# Shaping a minibinder against a Cytophagales rhodanese domain

The starting design was a helical minibinder of 63 residues, modelled against a rhodanese domain-containing protein from Cytophagales. All structures and changes in binding described here were computed, not measured.

Target sequence: MMRFTVIVSLFFLNQITYDILPDIAYKNIIDSDNKIILIDVRSKKELDEIMISGVLNYDFNSDEFEKSILSLDIDKTYYVICRSGRRSGITTELMLENGFENVFNIKGGMIKWIDSNLKLNIKKGHNK

Starting design: MSAFYQAVLEMYKKGLDPDDEETLAQYVKDGKITEAEAEGLRKGGPEDPEAEETIAKVLAELQ

Modelled complex:
């Protein structure tokens, strides 16, 4: 079980333990044979303007957000993204505090994803 | 939960959604935050060294 002390001991770095850079996340998703689930916690309006293909969307500001997120399969691997990393950071920590172990916040969110020139159409069907 | 994310969550609970421009504009119009604070909230993610300070200042002002 991850302890709050581990997070506090790194407070000088202004980081959470489970951050991942967008370009690393991009490579891992492509390489994962669809085993990494990408969650976008932005609003539908935000996704309508720009989105990464294949995301599962749970609006952080919805009344049912926490229930929906915590109902996910605890044994899967999740990368969580929002606009700038705030909502997705809170989501990642919520999931980790509730027994999820393989949850990572995409650092800098969609802003950094776009600034890094990463493709939006990255989810490719691989036949099993 | 980190101190930064606890502060962000508190901001959302108070109704100040930094990802919603209409909300930021209304808070500035009402004098609850300054334009400089709104810009800092708009831009500041977890990697921004000033983001936690801006959030802390804004939360103190909303007390």
């Amino acid at each position: 079980m991850m302890r709050f002390t581990v997070i506090v001991s790194l407070f000088f770095l202004n980081q959470i333990t489970y951050d991942i850079l967008p370009d690393i996340a991009y490579k891992n998703i492509i390489d994962s044979d669809n085993k990494i689930i990408l969650i976008d916690v932005r609003s539908k309006k935000e996704l309508d303007e720009i989105m990464i293909s294949g995301v599962l969307n749970y609006d952080f500001n919805s009344d049912e957000f926490e229930k929906s997120i915590l109902s996910l399969d605890i044994d899967k691997t999740y990368y969580v993204i929002c606009r700038s990393g705030r909502r997705s950071g809170i989501t990642t920590e919520l999931m980790l505090e509730n027994g999820f172990e393989n949850v990572f916040n995409i650092k800098g969110g969609m802003i950094k994803w776009i600034d890094s020139n990463l493709k939006l159409n990255i989810k490719k069907g691989h036949n099993k | 939960m980190s101190a930064f994310y606890q502060a962000v969550l508190e901001m959302y609970k108070k109704g100040l959604d930094p990802d919603d421009e209409e909300t930021l504009a209304q808070y500035v119009k009402d004098g609850k935050i300054t334009e400089a604070e709104a810009e800092g909230l708009r831009k500041g993610g977890p990697e921004d060294p000033e983001a936690e300070e801006t959030i802390a200042k804004v939360l103190a002002e909303l007390q």

The binder's first helix laid Phe4, Tyr5 and Val8 against the target helix bearing Arg86, Gly89, Ile90 and Glu93. Binder Asp19 formed salt bridges with target Arg83, Arg86 and Arg87, while backbone groups in and after helix 3 hydrogen-bonded to Arg83 and Arg86. Each round mutated the template, meaning the best design so far, and was judged against it.

## The N-terminal region and the Asp19 loop

In round 1, the Gln6→Ala change was predicted to be neutral for binding. Neither side chain at this helix 1 position made lasting contact with the target, and the template was kept.

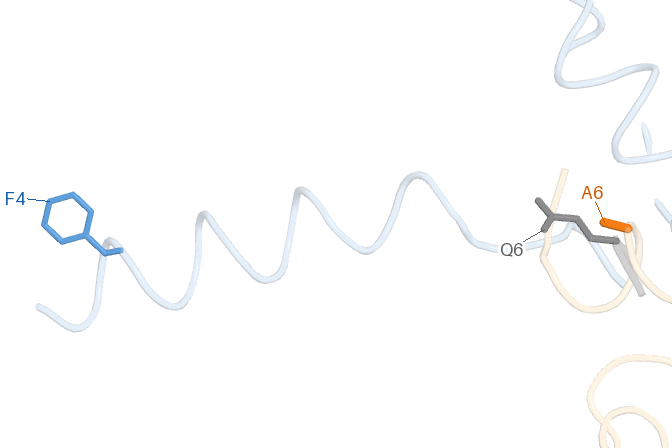
Gln6→Ala near target Phe4, with the old side chain in gray, the new one in orange and the target in blue. Only one of the repeated predictions is pictured each time, with dashes for its possible hydrogen bonds; the text counts only contacts that most of the models share.

Round 2 introduced Asp19→Gly, and the result was a decline in predicted binding. The variant could not be placed reliably on the target. Glycine removed the carboxylate that had paired with the arginine cluster and probably loosened the loop too.

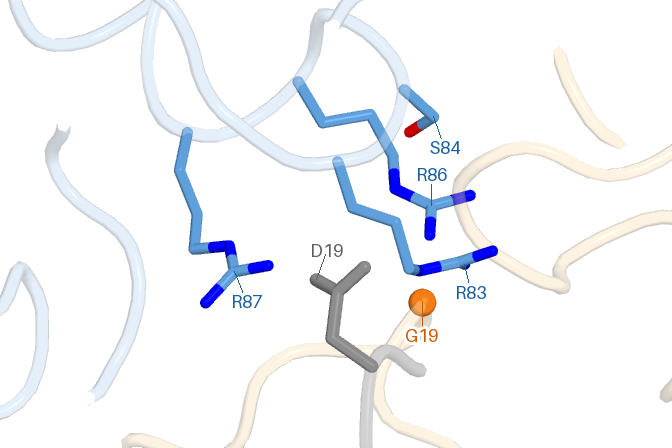
Asp19→Gly laid onto the template's pose, with target Arg83, Ser84, Arg86 and Arg87.

In round 3, the Met1→Gln form was predicted to perform on a par with the template, which stayed in place. Met1 had made a backbone hydrogen bond to target Glu97, whereas glutamine only grazed Glu93. That bond apparently mattered little here.

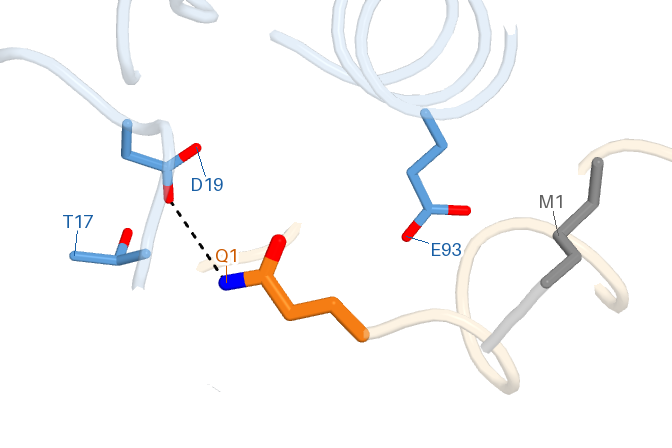
Met1→Gln with the old binder laid onto the new pose, beside target Thr17, Asp19 and Glu93.

## Helix 1, helix 3 and the adjoining loop

Round 4 combined Tyr5→Glu/Gly44→Phe/Pro46→Asn, and predicted binding moved downward. No dependable pose emerged. Glutamate replaced a ring packed beside target Glu93, inviting repulsion. Phenylalanine added bulk where the backbone bonded to target Arg86, and asparagine displaced a proline resting on Gly85. Any of these could have contributed.

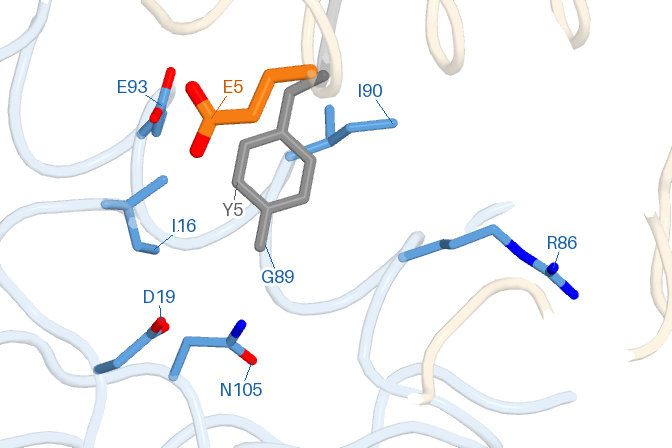
Tyr5→Glu laid onto the template's pose, with target residues including Arg86, Ile90 and Glu93.

The Leu41→Val change of round 5 hurt predicted binding, and its pose was uncertain. Leu41 had reached target Arg86 through its backbone, which valine shares. However, β-branched residues suit helices less well, so valine may have disturbed helix 3 and the placement of that bond.

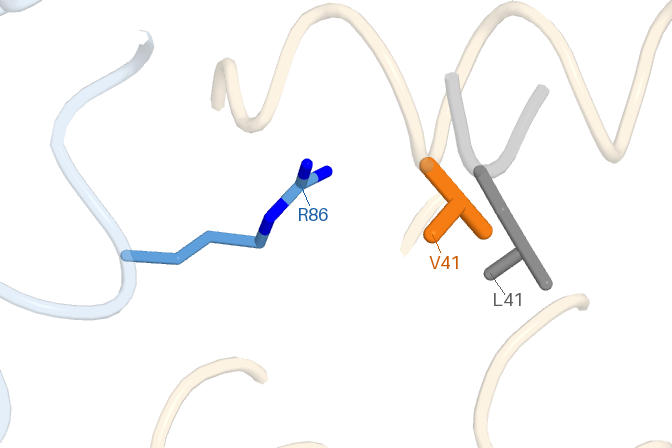
Leu41→Val laid onto the template's pose, beside target Arg86.

With Tyr5→Asp/Tyr12→Trp/Gly45→Lys in round 6 came a decline in modelled binding. The complex was poorly defined. Aspartate again brought an acid toward target Glu93, tryptophan enlarged a ring lying against Phe60 and Arg87, and lysine added positive charge where glycine had brushed Ser84 and Arg86. Their effects could not be separated.

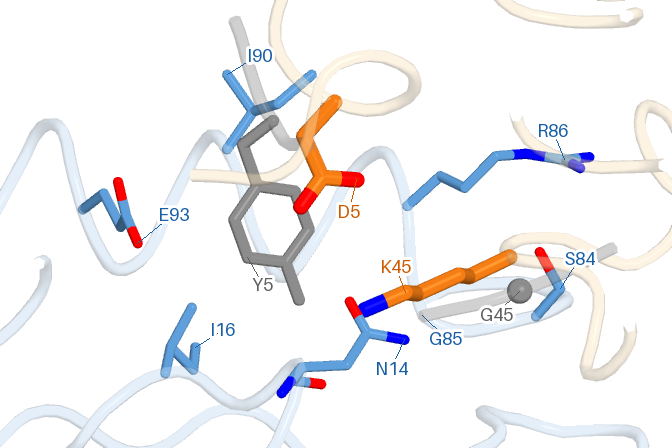
Tyr5→Asp and Gly45→Lys laid onto the template's pose, with target residues including Ser84, Arg86 and Glu93.

Round 7's Gln6→Glu/Pro46→Lys/Glu47→Gln form was predicted to perform worse than the template. It had no trustworthy pose. Position 6 had lain outside the interface, but the other mutations replaced the proline on target Gly85 and neutralized the salt-bridge partner of Lys107. A more positive loop plausibly suited this basic surface poorly.

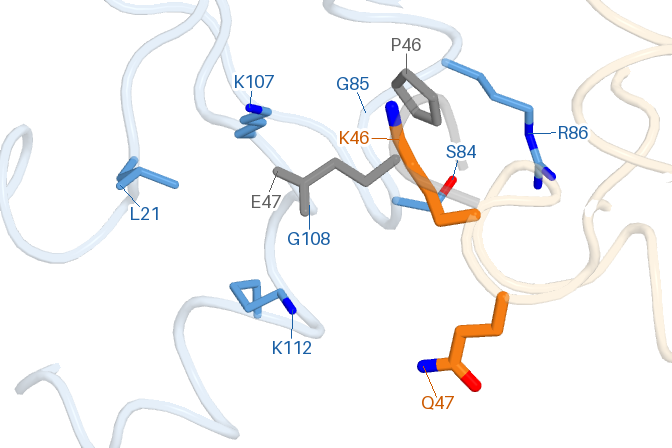
Pro46→Lys and Glu47→Gln laid onto the template's pose, with target residues including Gly85, Arg86 and Lys107.

Round 8 brought Tyr5→Arg/Gln6→Ala/Gly44→Ala, and predicted binding moved sharply upward. Arg5 still packed on target Gly89 and Ile90 and added a salt bridge to Glu93, a natural arrangement for a long side chain with a positive tip. Ala6 stayed clear of the target, and Ala44 kept the backbone bond to Arg86.

Elsewhere, binder Asp20 and Glu22 gained salt bridges to target Lys45, while binder Phe4 lost its packing on Arg86. This round alone could not assign the credit. The triple mutant became the template.

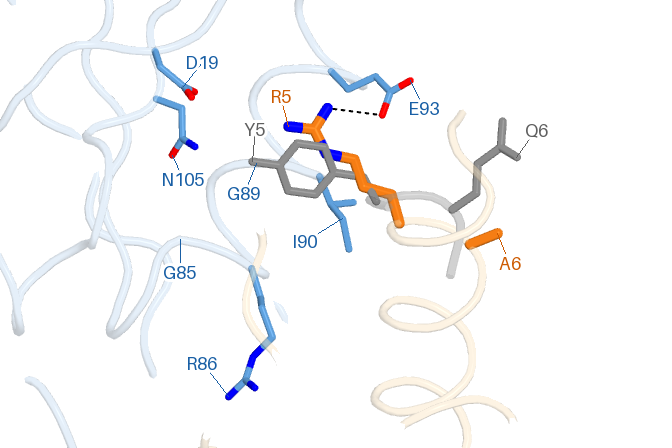
Tyr5→Arg and Gln6→Ala, with target residues including Gly89, Ile90 and Glu93.

In round 9, Ala44→Glu hurt predicted binding badly. The backbone bond to target Arg86 survived, but binder Asp20 and Glu22 lost their bridges to Lys45. An unfavorable approach of binder Asp19 to target Glu46 also disappeared, evidently without compensating. The larger, charged residue may have shifted how the binder sat.

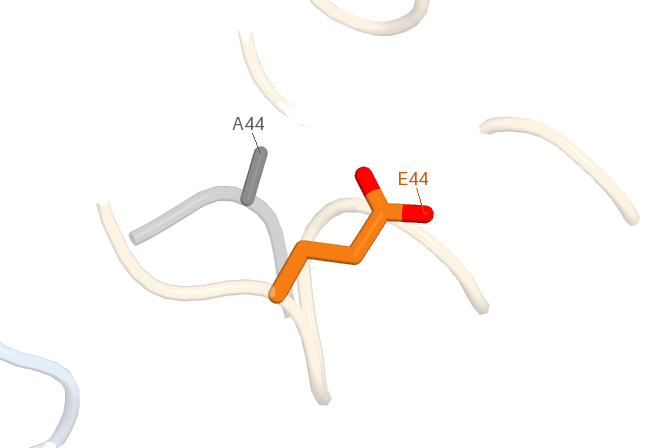
Ala44→Glu with the old binder laid onto the new pose, and no target residue near enough to draw.

Round 10 introduced the reversion Arg5→Tyr, which gave a steep decline in predicted binding. Tyrosine packed on target Gly89, Ile90 and Glu93 but could not form the salt bridge. Binder Met1 and Ser2 gained contacts, while Asp17 lost its hydrogen bond to target Asn61 and Asp19 its packing on Arg87. This single mutation showed that the template's predicted advantage depended on Arg5, probably through its charge.

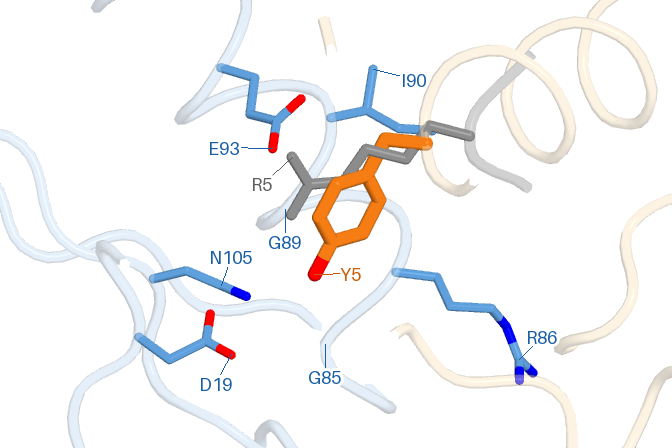
Arg5→Tyr, with target residues including Gly89, Ile90 and Glu93.

In round 11, the Tyr12→His form was modelled as performing far worse than the template. No pose could be assigned with confidence. Tyrosine had packed against target Phe60 and Arg87, and the smaller, more polar imidazole probably covered that patch less well.

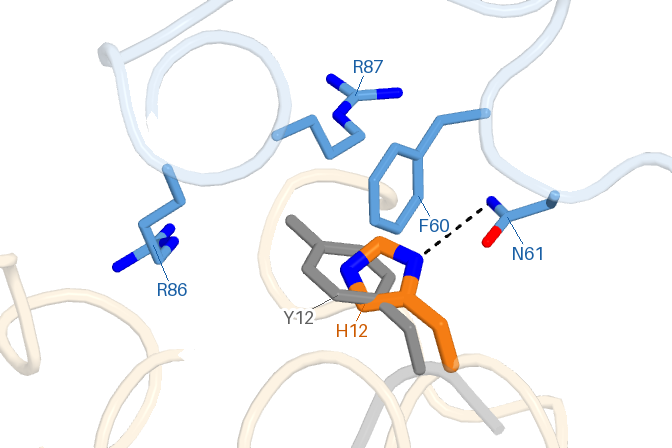
Tyr12→His, with target Phe60, Asn61, Arg86 and Arg87.

## Helix 4

Round 12 tried Ala56→Arg, and predicted binding moved upward. Neither residue touched the target consistently, so the contacts did not explain the gain. An effect on the binder's own fold or overall charge was possible. Arg56 was carried into the template.

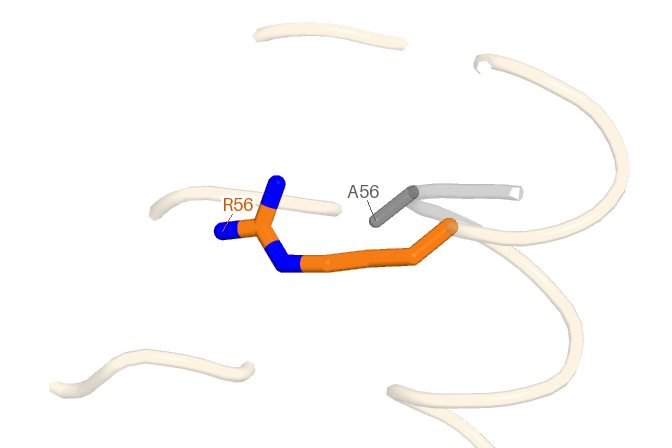
Ala56→Arg, with no target residue within drawing range.

## Around target Arg86 and Glu93

In round 13, the Val8→Ile/Asp19→Ser/Glu47→Leu change greatly hurt predicted binding and left the pose unresolved. Isoleucine added bulk against target Arg86 and Ile90, serine removed the charge facing the arginine cluster, and leucine replaced a glutamate that by then only skimmed Lys107. Round 2 made Asp19 a likely suspect, though it was not isolated here.

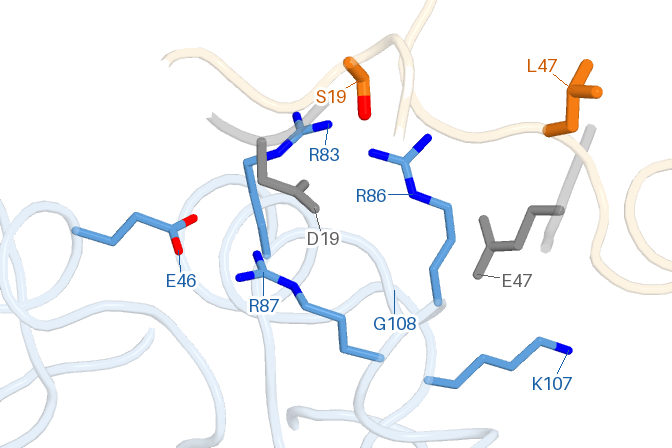
Asp19→Ser and Glu47→Leu laid onto the template's pose, with target residues including Arg83, Arg86, Arg87 and Lys107.

Introducing Val8→Ile/Asp17→Asn/Glu22→Trp in round 14 produced a large decline in expected binding. The model found no convincing placement. Besides enlarging position 8, these mutations neutralized the hydrogen-bond partner of target Asn61 and removed helix 2's salt bridge to Lys45. Crowding, lost charge or both could have been responsible.

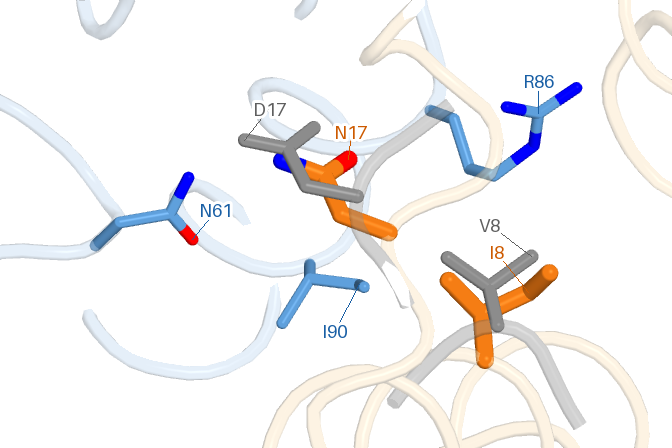
Val8→Ile and Asp17→Asn, with target Asn61, Arg86 and Ile90.

The Val8→Asn/Pro18→Asn/Leu41→Ala form of round 15 was predicted to perform far worse than the template. Its pose was also unreliable. All the replaced residues had met target Arg86, Val8 and Pro18 by packing and Leu41 through its backbone. Polar or smaller replacements may have dismantled the arginine's snug surroundings.

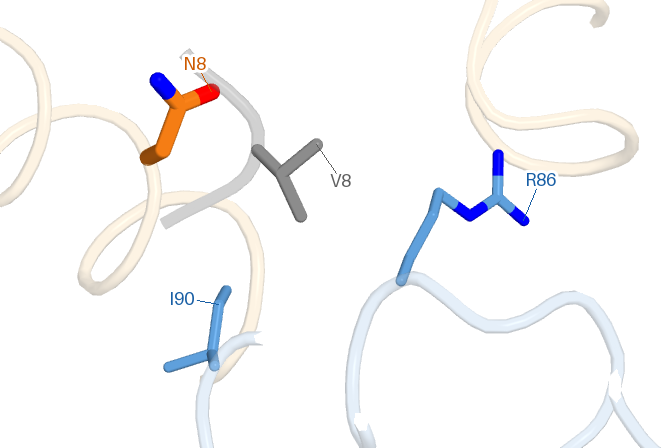
Val8→Asn laid onto the template's pose, with target Arg86 and Ile90.

Round 16 made Met1→Leu, and predicted binding moved steeply downward, with no well-defined pose. In this template, Met1 packed on target Glu93 and bonded to it through the backbone. Branched leucine may have fitted less easily than an unbranched chain. Glutamine had been tolerated on the starting design, though, so the explanation remained tentative.

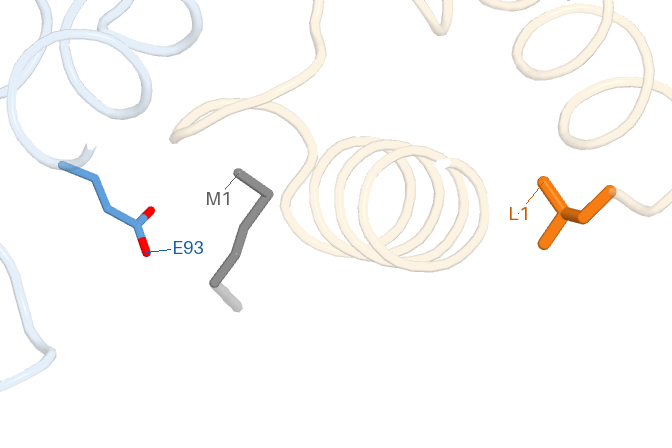
Met1→Leu laid onto the template's pose, beside target Glu93.

In round 17, Arg5→Gln/Pro18→Leu/Arg42→Glu hurt predicted binding severely, again without a credible pose. Glutamine could not reproduce the Glu93 salt bridge of Arg5, which in this template also packed on and hydrogen-bonded to target Thr17. Leucine replaced the proline against Arg86, and glutamate reversed the charge of a residue whose backbone held Arg83. The damage could not be pinned on one mutation.

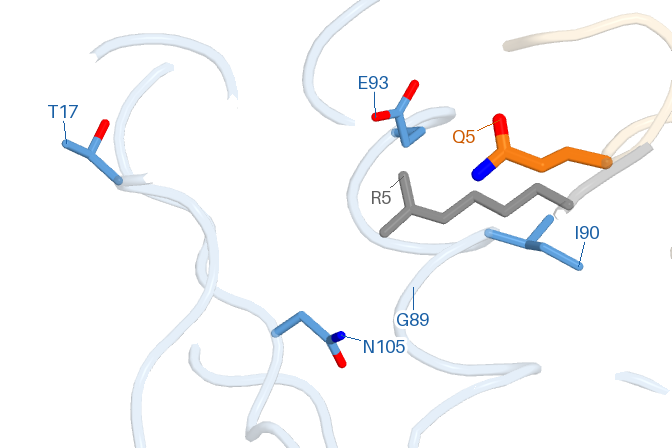
Arg5→Gln, with target Thr17, Gly89, Ile90, Glu93 and Asn105.

## What this target wants from a binder

The best design came from round 12 and carried Tyr5→Arg/Gln6→Ala/Gly44→Ala/Ala56→Arg. It was predicted to bind far better than the starting design, with a confidently modelled interface.

Final design: MSAFRAAVLEMYKKGLDPDDEETLAQYVKDGKITEAEAEGLRKAGPEDPEAEETIRKVLAELQ

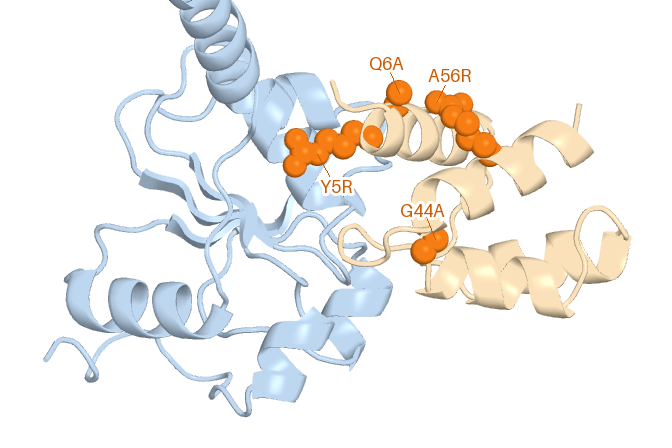
The final complex, with the target in pale blue, the binder in pale orange and the side chains that differ from the start as orange spheres.

The predictions favor matching charges locally. Binder position 5 is best served by arginine, which lies over target Gly89 and Ile90 and pairs with Glu93. Position 19 favors aspartate facing target Arg83, Arg86 and Arg87. Binder Asp20 and Glu22 add acids for target Lys45, and Asp17 bonds to Asn61, though none of these was mutated alone.

Around those charges, the models favor tyrosine at binder position 12 against target Phe60 and Arg87, leucine at 41, and a small residue at 44, the last two offering their backbones to Arg86. Methionine at position 1 and arginine at 56 are also favored, for less clear reasons. Binder Val8, Pro18 and Pro46 supply compact packing, but were changed only in combinations.

The predictions argue against removing the charge at binder position 5 or 19, and against histidine at 12, valine at 41, glutamate at 44 or leucine at 1. Acids at position 5 also look unpromising, although they were tried only alongside other mutations.